Shaping a minibinder against a phage protein

The starting design is a 94-residue helical minibinder that rests its third and fourth helices, and the loop between them, against a phage protein from Eubacteriales.

Target: MSYTFQYAEVLELKKACAEHFPDHVHFHDGCGGQYFSLDEENDALCGFIAGYFAERGLTAEFTGGGTVFTVSKN

Starting design: SKKEIKLIRRYKKLIIKILKKAAKKGGENLVKKMAAMVVDIIGNNLKPIIEKYAPKMFYSFMGSGKELGKLSPELLIDTVKDFLDNAENAVKNQ

Here is the predicted structure of the unmutated complex.
């Protein structure tokens, strides 16, 4: 089931990631849907993001060698 | 249209330049002032374009002024870049 972000939620994610990682999390919103990208592969950051959304009842699914993810409802 | 894309690109360059200059200057309530500037500039100059092609995204961003003011200067600049890139892509894909 798809999940649609409001900007306030995107900003919370960006802030949470910035507390622990120098990498930026980039938000993409277009006709094909919403997704996020990362500056580079970072297993620790991917794990943090997966845990962040799991705590909130959501699932992050990673592609592009771990540099792109989408979020869906559980 | 190409004209609308060029306008978004011009304001992206202008806004990022203004934000980087403000970040160097510093001051009390720096990020709140930077966020207010972004919302004002986008609202006064880009609203008819972005609202036309991506209304939900536009109003979601414009409604987040308070949260934008709680970011670091670097994260605010990054967020504004992402938003304006999304706006440009919305125009290109129509």
């Amino acid at each position: 089931m798809s999940y649609t972000f409001q900007y306030a939620e995107v900003l919370e994610l960006k802030k949470a990631c910035a507390e622990h990682f120098p990498d930026h999390v980039h938000f993409h919103d277009g006709c094909g849907g919403q997704y996020f990208s990362l500056d580079e592969e970072n297993d620790a950051l991917c794990g943090f993001i997966a845990g962040y959304f799991a705590e909130r009842g959501l699932t992050a699914e990673f592609t592009g060698g771990g540099t792109v993810f989408t979020v869906s409802k559980n | 249209s190409k004209k609308e894309i060029k306008l978004i690109r011009r304001y992206k360059k202008l806004i990022i330049k203004i934000l980087k200059k403000a970040a160097k200057k510093g001051g009390e309530n720096l990020v709140k002032k930077m966020a207010a500037m972004v919302v004002d500039i986008i609202g006064n100059n880009l609203k008819p374009i972005i609202e036309k092609y991506a209304p939900k995204m536009f109003y979601s961003f414009m409604g987040s002024g308070k949260e934008l003011g709680k970011l670091s200067p670097e994260l605010l600049i990054d967020t504004v870049k992402d938003f304006l890139d999304n706006a440009e892509n919305a125009v290109k894909n129509q």

The binder's Phe61 and Phe83 lie against target Tyr7, while its Leu68, Leu71, Leu75 and Thr79 cover target Leu11, Lys14 and Lys15. Along helix 4, Asp78, Asp82 and Asn86 make polar contacts with target Lys14 and the stretch from His24 to Asp29.

All structures and changes in binding here are predictions, not measurements. Each step mutates the working design, the best binder so far, and is judged against it.

Q: Would ordering p.Lys32Glu/p.Lys70Glu give me a better predicted binder?

A: Yes, a better one. In the loop, Lys70 only grazes target Lys15, whereas Glu70 forms a salt bridge with it. Replacing like charges with opposite ones plausibly helps, though Glu32, in helix 2 with no steady target contact, may contribute. Both mutations are kept.

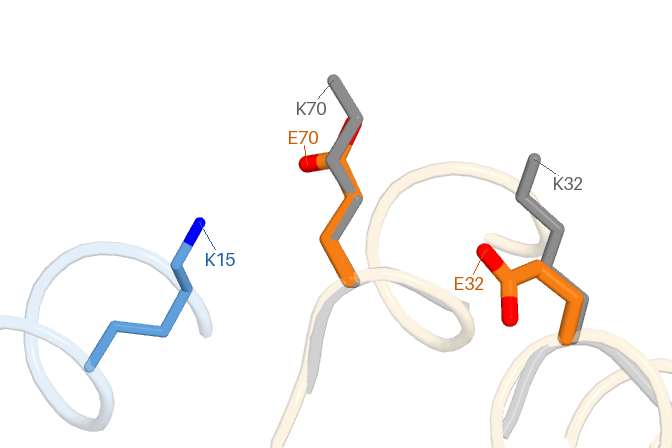
p.Lys70Glu and p.Lys32Glu with target Lys15; close-ups show old side chains gray, new ones orange and target residues blue. Throughout, dashed lines are the polar contacts of just the one model drawn; the text counts only contacts that most of the models share.

Q: Say we engineer p.Leu30Val into the binder. Predicted gain, loss or no real change?

A: No real change. Neither side chain at this helix 2 position steadily touches the target, and the working design stays as it is.

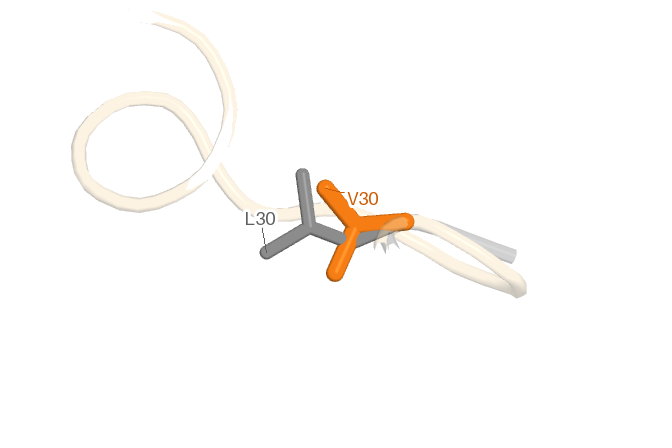
p.Leu30Val, with no target residue close enough to draw.

Q: My colleague thinks p.Leu7Lys/p.Asn29Gly/p.Glu70Lys/p.Leu84Phe binds more poorly than the working design. Do the predictions agree?

A: Yes, they do. Restoring Lys70 removes the salt bridge to target Lys15 and brings two positive charges together again. The other mutations lie off the interface but could affect the fold. The set is dropped.

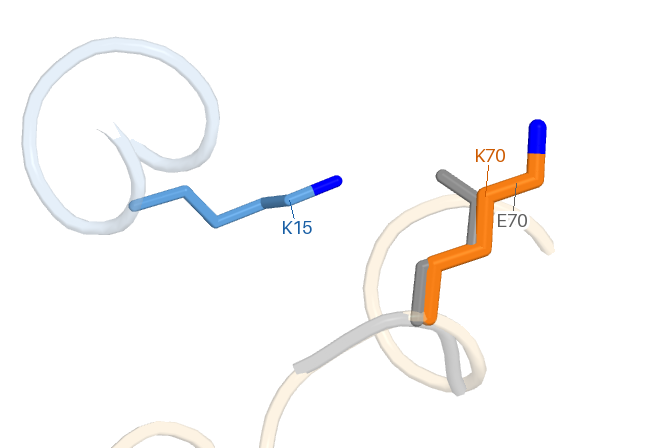
p.Glu70Lys beside target Lys15.

Q: Would p.Met57Asn/p.Ser60Lys/p.Thr79Trp/p.Asp82Trp give me a better predicted binder?

A: No, a far worse one, with no reliable placement on the target. In the working design, Met57 touches target Asp29, Ser60 hydrogen-bonds to target Gln6 and Tyr7, Thr79 meets target Leu11, and Asp82 pairs with target Lys14. Two tryptophans and a lysine probably crowd sites suited to small residues.

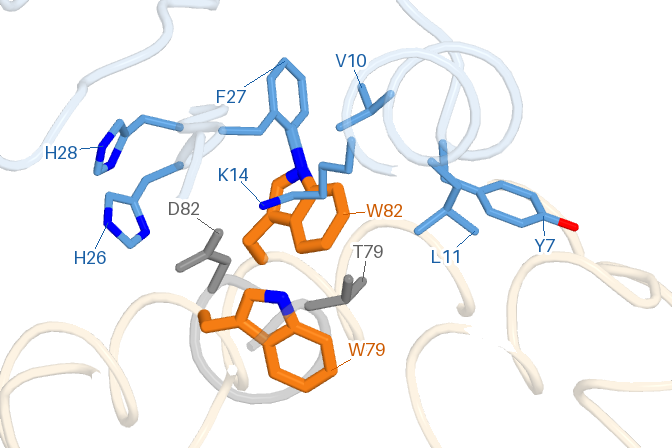
p.Asp82Trp and p.Thr79Trp among target Tyr7, Leu11, Lys14 and His26.

Q: Say we introduce p.Lys13Arg/p.Ile18Lys/p.Leu30Val/p.Ser64Ala. Gain, loss or no real change in predicted binding?

A: Gain, and all four are kept. Only position 64, in helix 3, reaches the target, brushing its Tyr7, Ala8 and Leu11 both before and after. Alanine favors helices and may suit this nonpolar patch, but the contacts do not explain the gain.

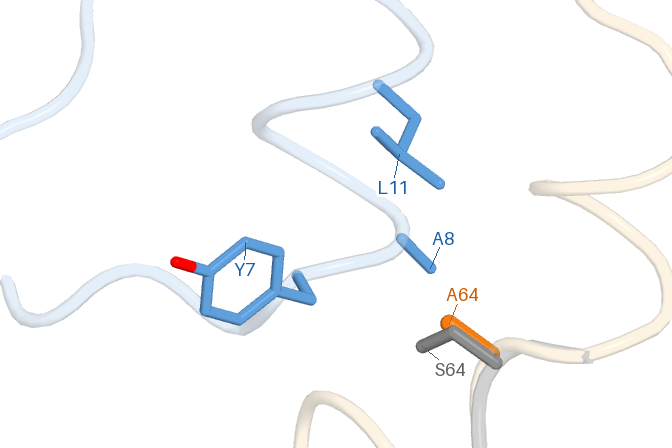
p.Ser64Ala near target Tyr7, Ala8 and Leu11.

Q: Is p.Asn86Arg predicted to bind more poorly, as my colleague suspects?

A: Yes, far more poorly, and no dependable pose emerges. Asn86 hydrogen-bonds to the target backbone at Phe27 and Asp29. Its short amide can both donate and accept hydrogen bonds, a fit that long, charged arginine probably cannot copy.

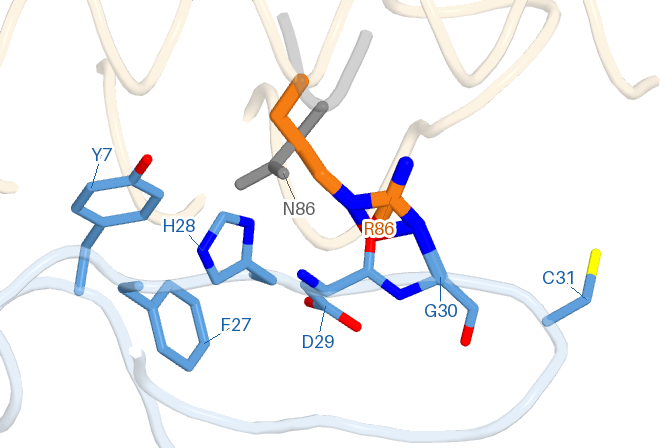
p.Asn86Arg beside target Tyr7 and Phe27 through Cys31.

Q: Would ordering p.Ser60Met/p.Asp78Ser improve predicted binding?

A: No, it is far worse. Met60 rests against target Gln6, Tyr7 and Phe27 but lacks serine's hydrogen bonds. Ser78 gives up aspartate's salt bridge to target Lys14 and its hydrogen bonds to target His24 and His26. The binder's Glu70, Thr79 and Phe83 lose contacts too, suggesting a wider disturbance.

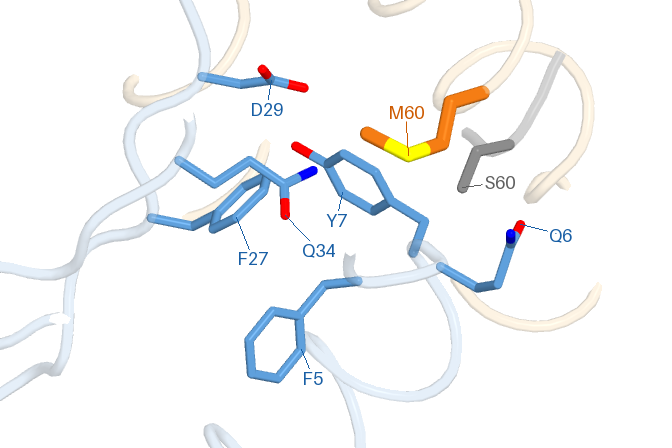
p.Ser60Met with target Gln6, Tyr7 and Phe27.

Q: Say we build p.Glu67Asp/p.Glu70Leu/p.Leu71Lys/p.Asp78Arg. Predicted gain, loss or no real change?

A: A large loss, with no convincing complex. The mutations shorten Glu67, which touches target Ala8, and remove the acids paired with target Lys14 and Lys15. Lys71 and Arg78 would add positive charge near those lysines, so repulsion is a likely contributor.

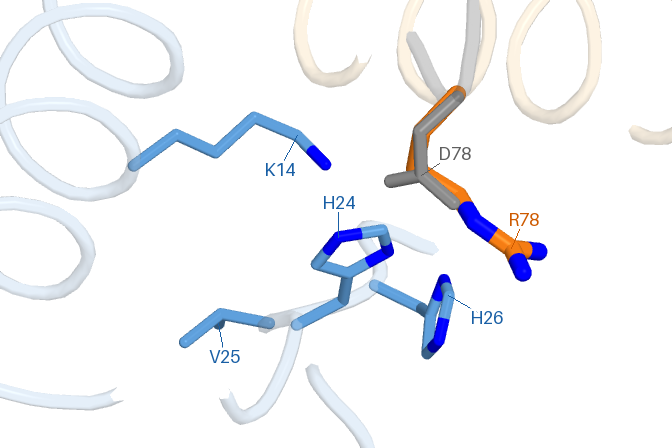
p.Asp78Arg laid onto the earlier design's pose, with target Lys14, His24 and His26.

Q: My colleague expects p.Phe61Tyr/p.Phe83Met to bind more tightly. Is that the prediction?

A: No, it is far weaker. Both new residues still touch target Tyr7, but one adds a hydroxyl and the other gives up a ring. Contacts shift elsewhere, and Asp78 loses its salt bridge to target Lys14. The two phenylalanines may seat the helices better.

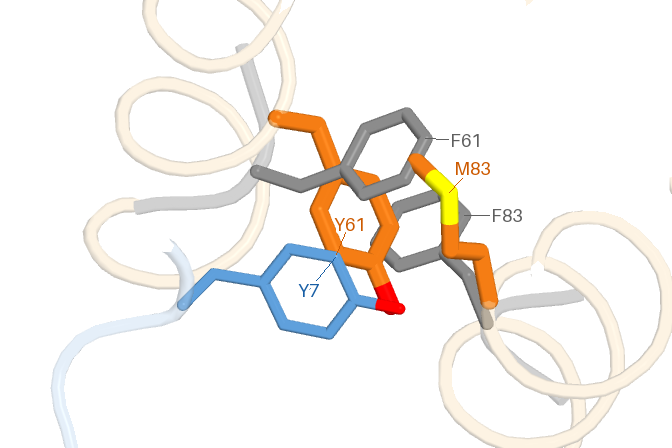
p.Phe61Tyr and p.Phe83Met around target Tyr7.

Q: Would p.Glu67Phe/p.Glu70Asn/p.Leu75Phe/p.Asn86Leu make a better predicted binder?

A: No, a much worse one that finds no trustworthy pose. Leucine is close to Asn86 in size, but its side chain cannot hydrogen-bond to the target backbone. The acid facing target Lys15 also goes, and rings replace residues touching target Ala8, Lys14 and Lys15, so blame cannot be assigned.

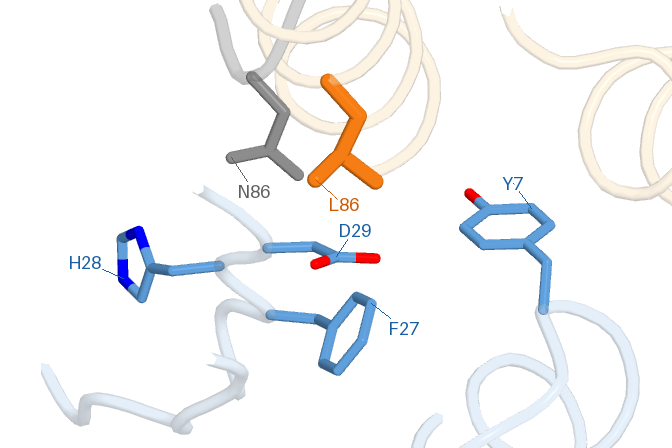
p.Asn86Leu with target Tyr7, Phe27, His28 and Asp29.

Q: Say we engineer in p.Gly65Met. Gain, loss or no real change in computed binding?

A: Gain, and it joins the working design. Gly65 in helix 3 has no steady target contact, and Met65 only skims target Leu11. Replacing flexible glycine may steady the helix and reseat its neighbors. Leu75 now reaches target Ala18 and Thr79 reaches target Tyr7, while Glu67 and Leu68 loosen their hold. Glu70 trades its salt bridge to target Lys15 for a backbone hydrogen bond.

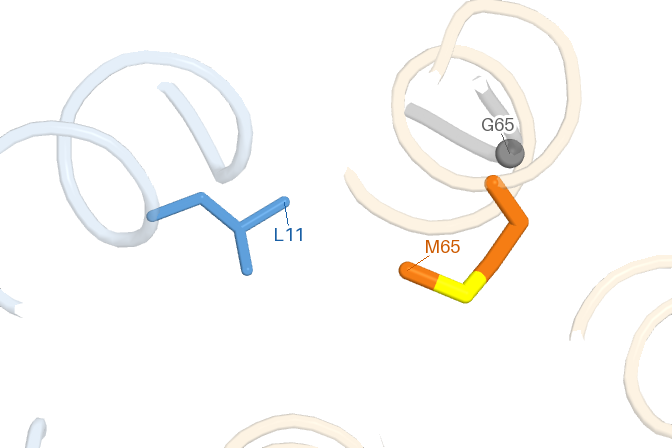
p.Gly65Met near target Leu11.

Q: Is it true, as my colleague thinks, that p.Asp82Glu is predicted to bind more poorly?

A: Yes, and by a wide margin. Glu82 keeps the salt bridge to target Lys14 and the contacts with target His26 and Phe27. Only Leu75's touch on target Ala18 disappears, which hardly explains the drop. The extra methylene may strain a closely spaced site.

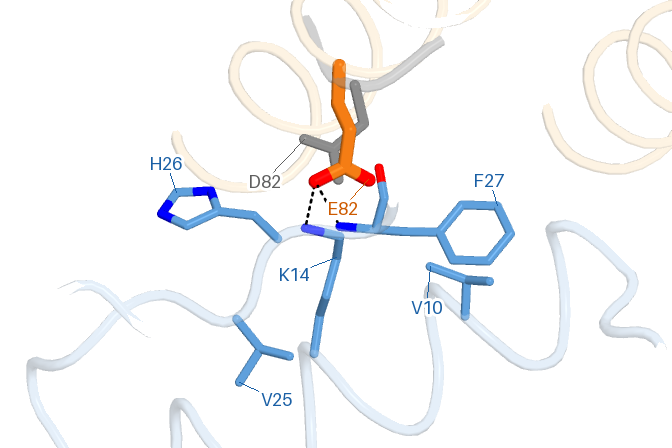
p.Asp82Glu with target Lys14, His26 and Phe27.

Q: Would ordering p.Leu68Arg/p.Glu70Trp/p.Leu75Phe/p.Asn86Gln get me a better predicted binder?

A: No, a far worse one, with its placement uncertain. Gln86 keeps the amide but extends it, perhaps overshooting the target backbone. Arg68 brings charge toward target Leu11, and Trp70 and Phe75 add bulk near target Lys15. Any of these could matter.

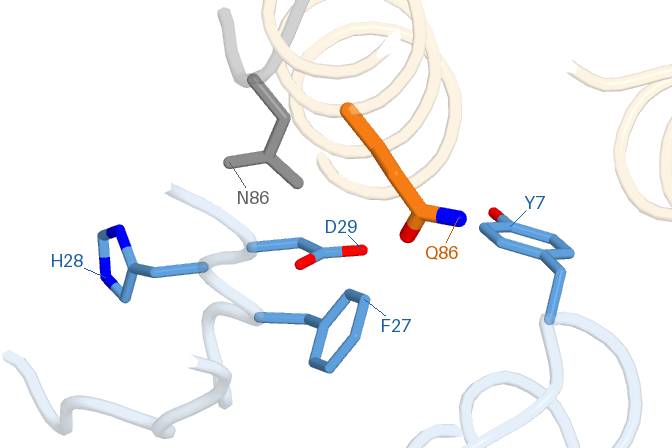
p.Asn86Gln with target Tyr7, Phe27, His28 and Asp29.

Q: Say we try p.Phe61Trp/p.Glu70Arg/p.Leu71Pro/p.Leu75Met. Predicted gain, loss or no real change?

A: A large loss. Trp61 still meets target Tyr7, but Arg70 lets go of target Lys15, Pro71 scarcely reaches target Leu11, and Met75 misses target Ala18. Thr79 also leaves target Tyr7. The nonpolar cover over the target helix appears to thin.

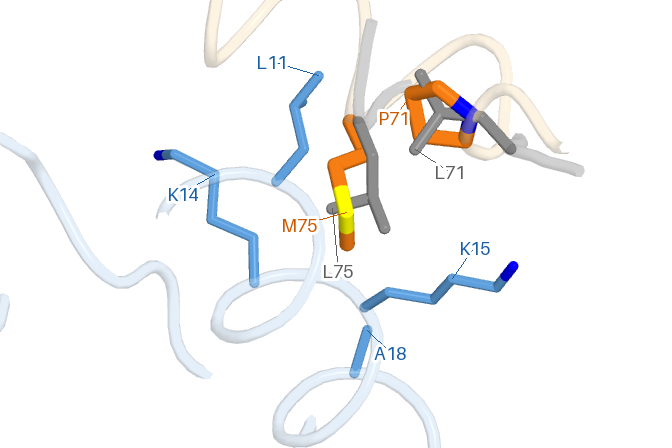
p.Leu75Met and p.Leu71Pro facing target Leu11, Lys14, Lys15 and Ala18.

Q: My colleague believes p.Glu70Arg/p.Asn86Asp binds more strongly. Do the predictions agree?

A: No, they make it far weaker. Arg70 retains the backbone hydrogen bond to target Lys15, though it brings a like charge. Asp86 keeps a bond to the backbone of target Asp29 but loses those to target Tyr7 and Phe27. It lacks asparagine's donor group and may also be repelled by that target aspartate.

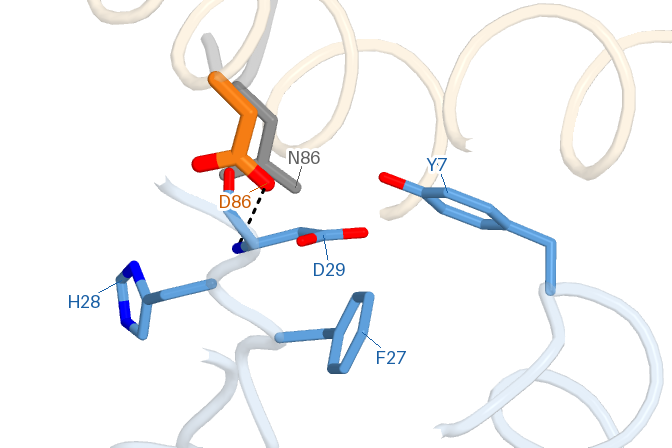
p.Asn86Asp with target Tyr7, Phe27, His28 and Asp29.

Q: Would p.Leu7Lys/p.Val39Gly/p.Glu70Lys/p.Leu84Phe give me a better predicted binder?

A: No, a worse one. Lys70 loses the backbone hydrogen bond to target Lys15. Leu71, Leu75 and Thr79 each shed a contact, although Glu67, Leu68 and Asp82 each gain one. The remaining mutations lie away from the target, but glycine could weaken helix 2.

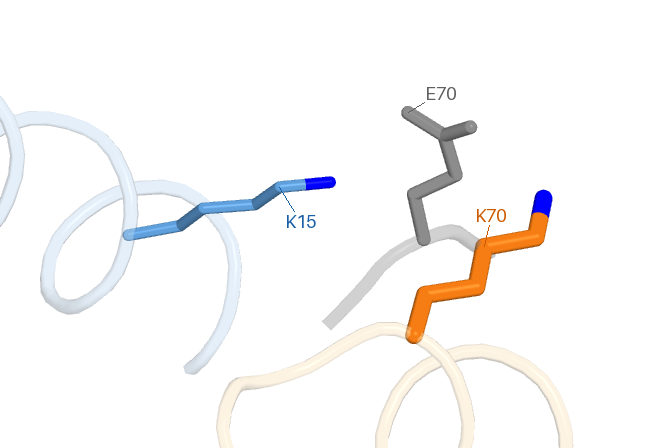
p.Glu70Lys next to target Lys15.

Q: Say we make p.Leu71Tyr/p.Asn86His. Gain, loss or no real change in modelled binding?

A: A large loss. Tyr71 preserves leucine's contacts and adds a hydrogen bond to the backbone of target Leu11. His86 holds target Asp29 but loses target Tyr7, Phe27 and His28, and Glu70, Leu75 and Asp82 also lose contacts. The new bond apparently cannot compensate.

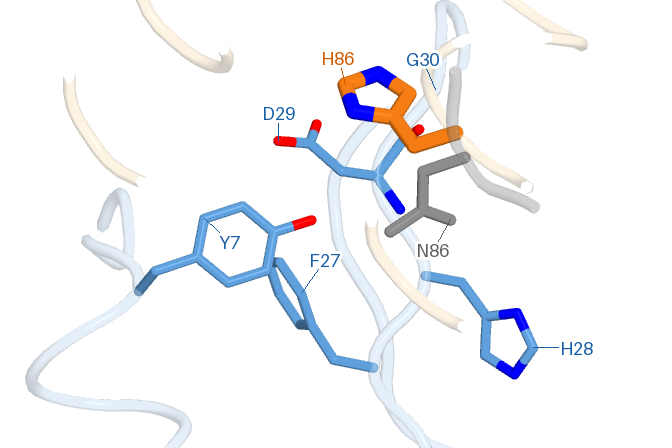
p.Asn86His with target Tyr7 and Phe27 through Gly30.

Q: Is my colleague justified in expecting poorer predicted binding from p.Met57Tyr/p.Leu68Ile/p.Glu70Trp/p.Asp82Asn?

A: Yes, it is far poorer, and no credible pose remains. Asn82 lacks the charge that pairs with target Lys14, a plausible cause. However, Tyr57 and Trp70 also put rings where their predecessors meet target Asp29 and Lys15, and Ile68 reshapes a light contact with target Leu11.

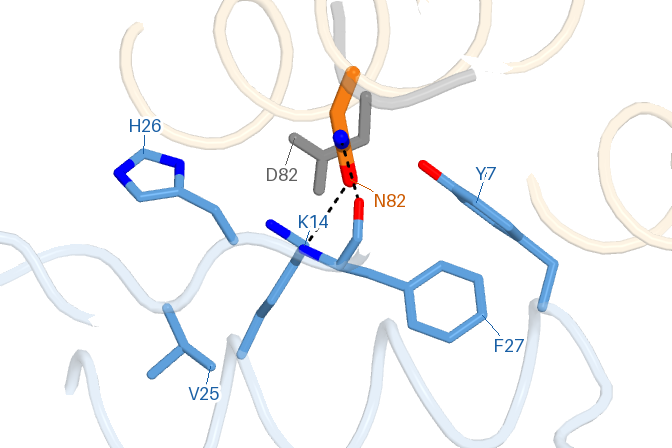
p.Asp82Asn with target Lys14, His26 and Phe27.

Q: Would ordering p.Leu71Met/p.Phe83Met give me a better predicted binder?

A: No, a far worse one. Met71 still covers target Leu11 and Lys15, and Met83 still touches target Tyr7. Only Met57's contact with target Asp29 goes, so the contacts explain little. Flexible methionines may fit less snugly than leucine and phenylalanine.

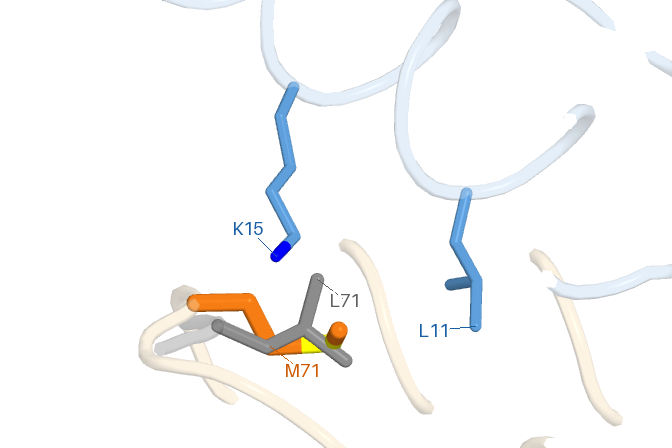
p.Leu71Met against target Leu11 and Lys15.

The best design carries p.Lys13Arg/p.Ile18Lys/p.Leu30Val/p.Lys32Glu/p.Ser64Ala/p.Gly65Met/p.Lys70Glu. It is predicted to bind far better than the start, with a confidently modelled interface.

Final design: SKKEIKLIRRYKRLIIKKLKKAAKKGGENVVEKMAAMVVDIIGNNLKPIIEKYAPKMFYSFMGAMKELGELSPELLIDTVKDFLDNAENAVKNQ

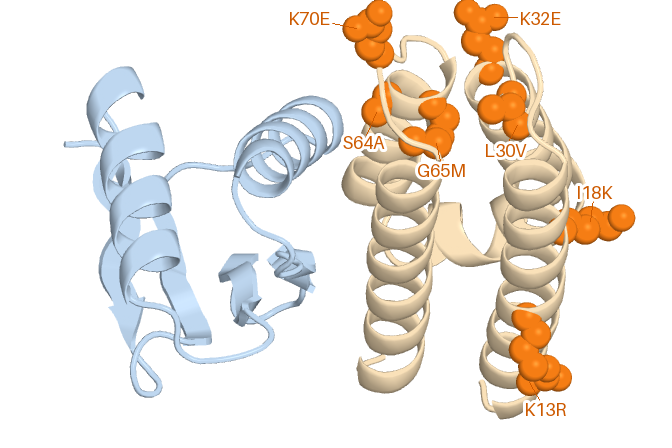
The final complex, with the target pale blue, the binder pale orange and side chains differing from the start as orange spheres.

Against this target, the predictions favor short polar side chains along binder helix 4. Asn86 bonds to the target backbone at Phe27 and Asp29, Asp82 pairs with target Lys14, and Asp78 holds target His24. Single mutations make the clearest case, since arginine at 86 and even glutamate at 82 are very costly.

They also favor close nonpolar packing, though this evidence comes mostly from combined mutations. Binder Phe61, Phe83, Ala64 and Thr79 surround target Tyr7, with Ser60 hydrogen-bonding alongside, while Leu71 and Leu75 cover the target helix from Leu11 to Ala18. Methionine is preferred over glycine at binder position 65, and glutamate appears to suit position 70, even without a lasting salt bridge.

The predictions argue against positive charge facing target Lys14 and Lys15, extra bulk at the small polar positions, and assuming that a similar side chain with the same contacts will serve equally well.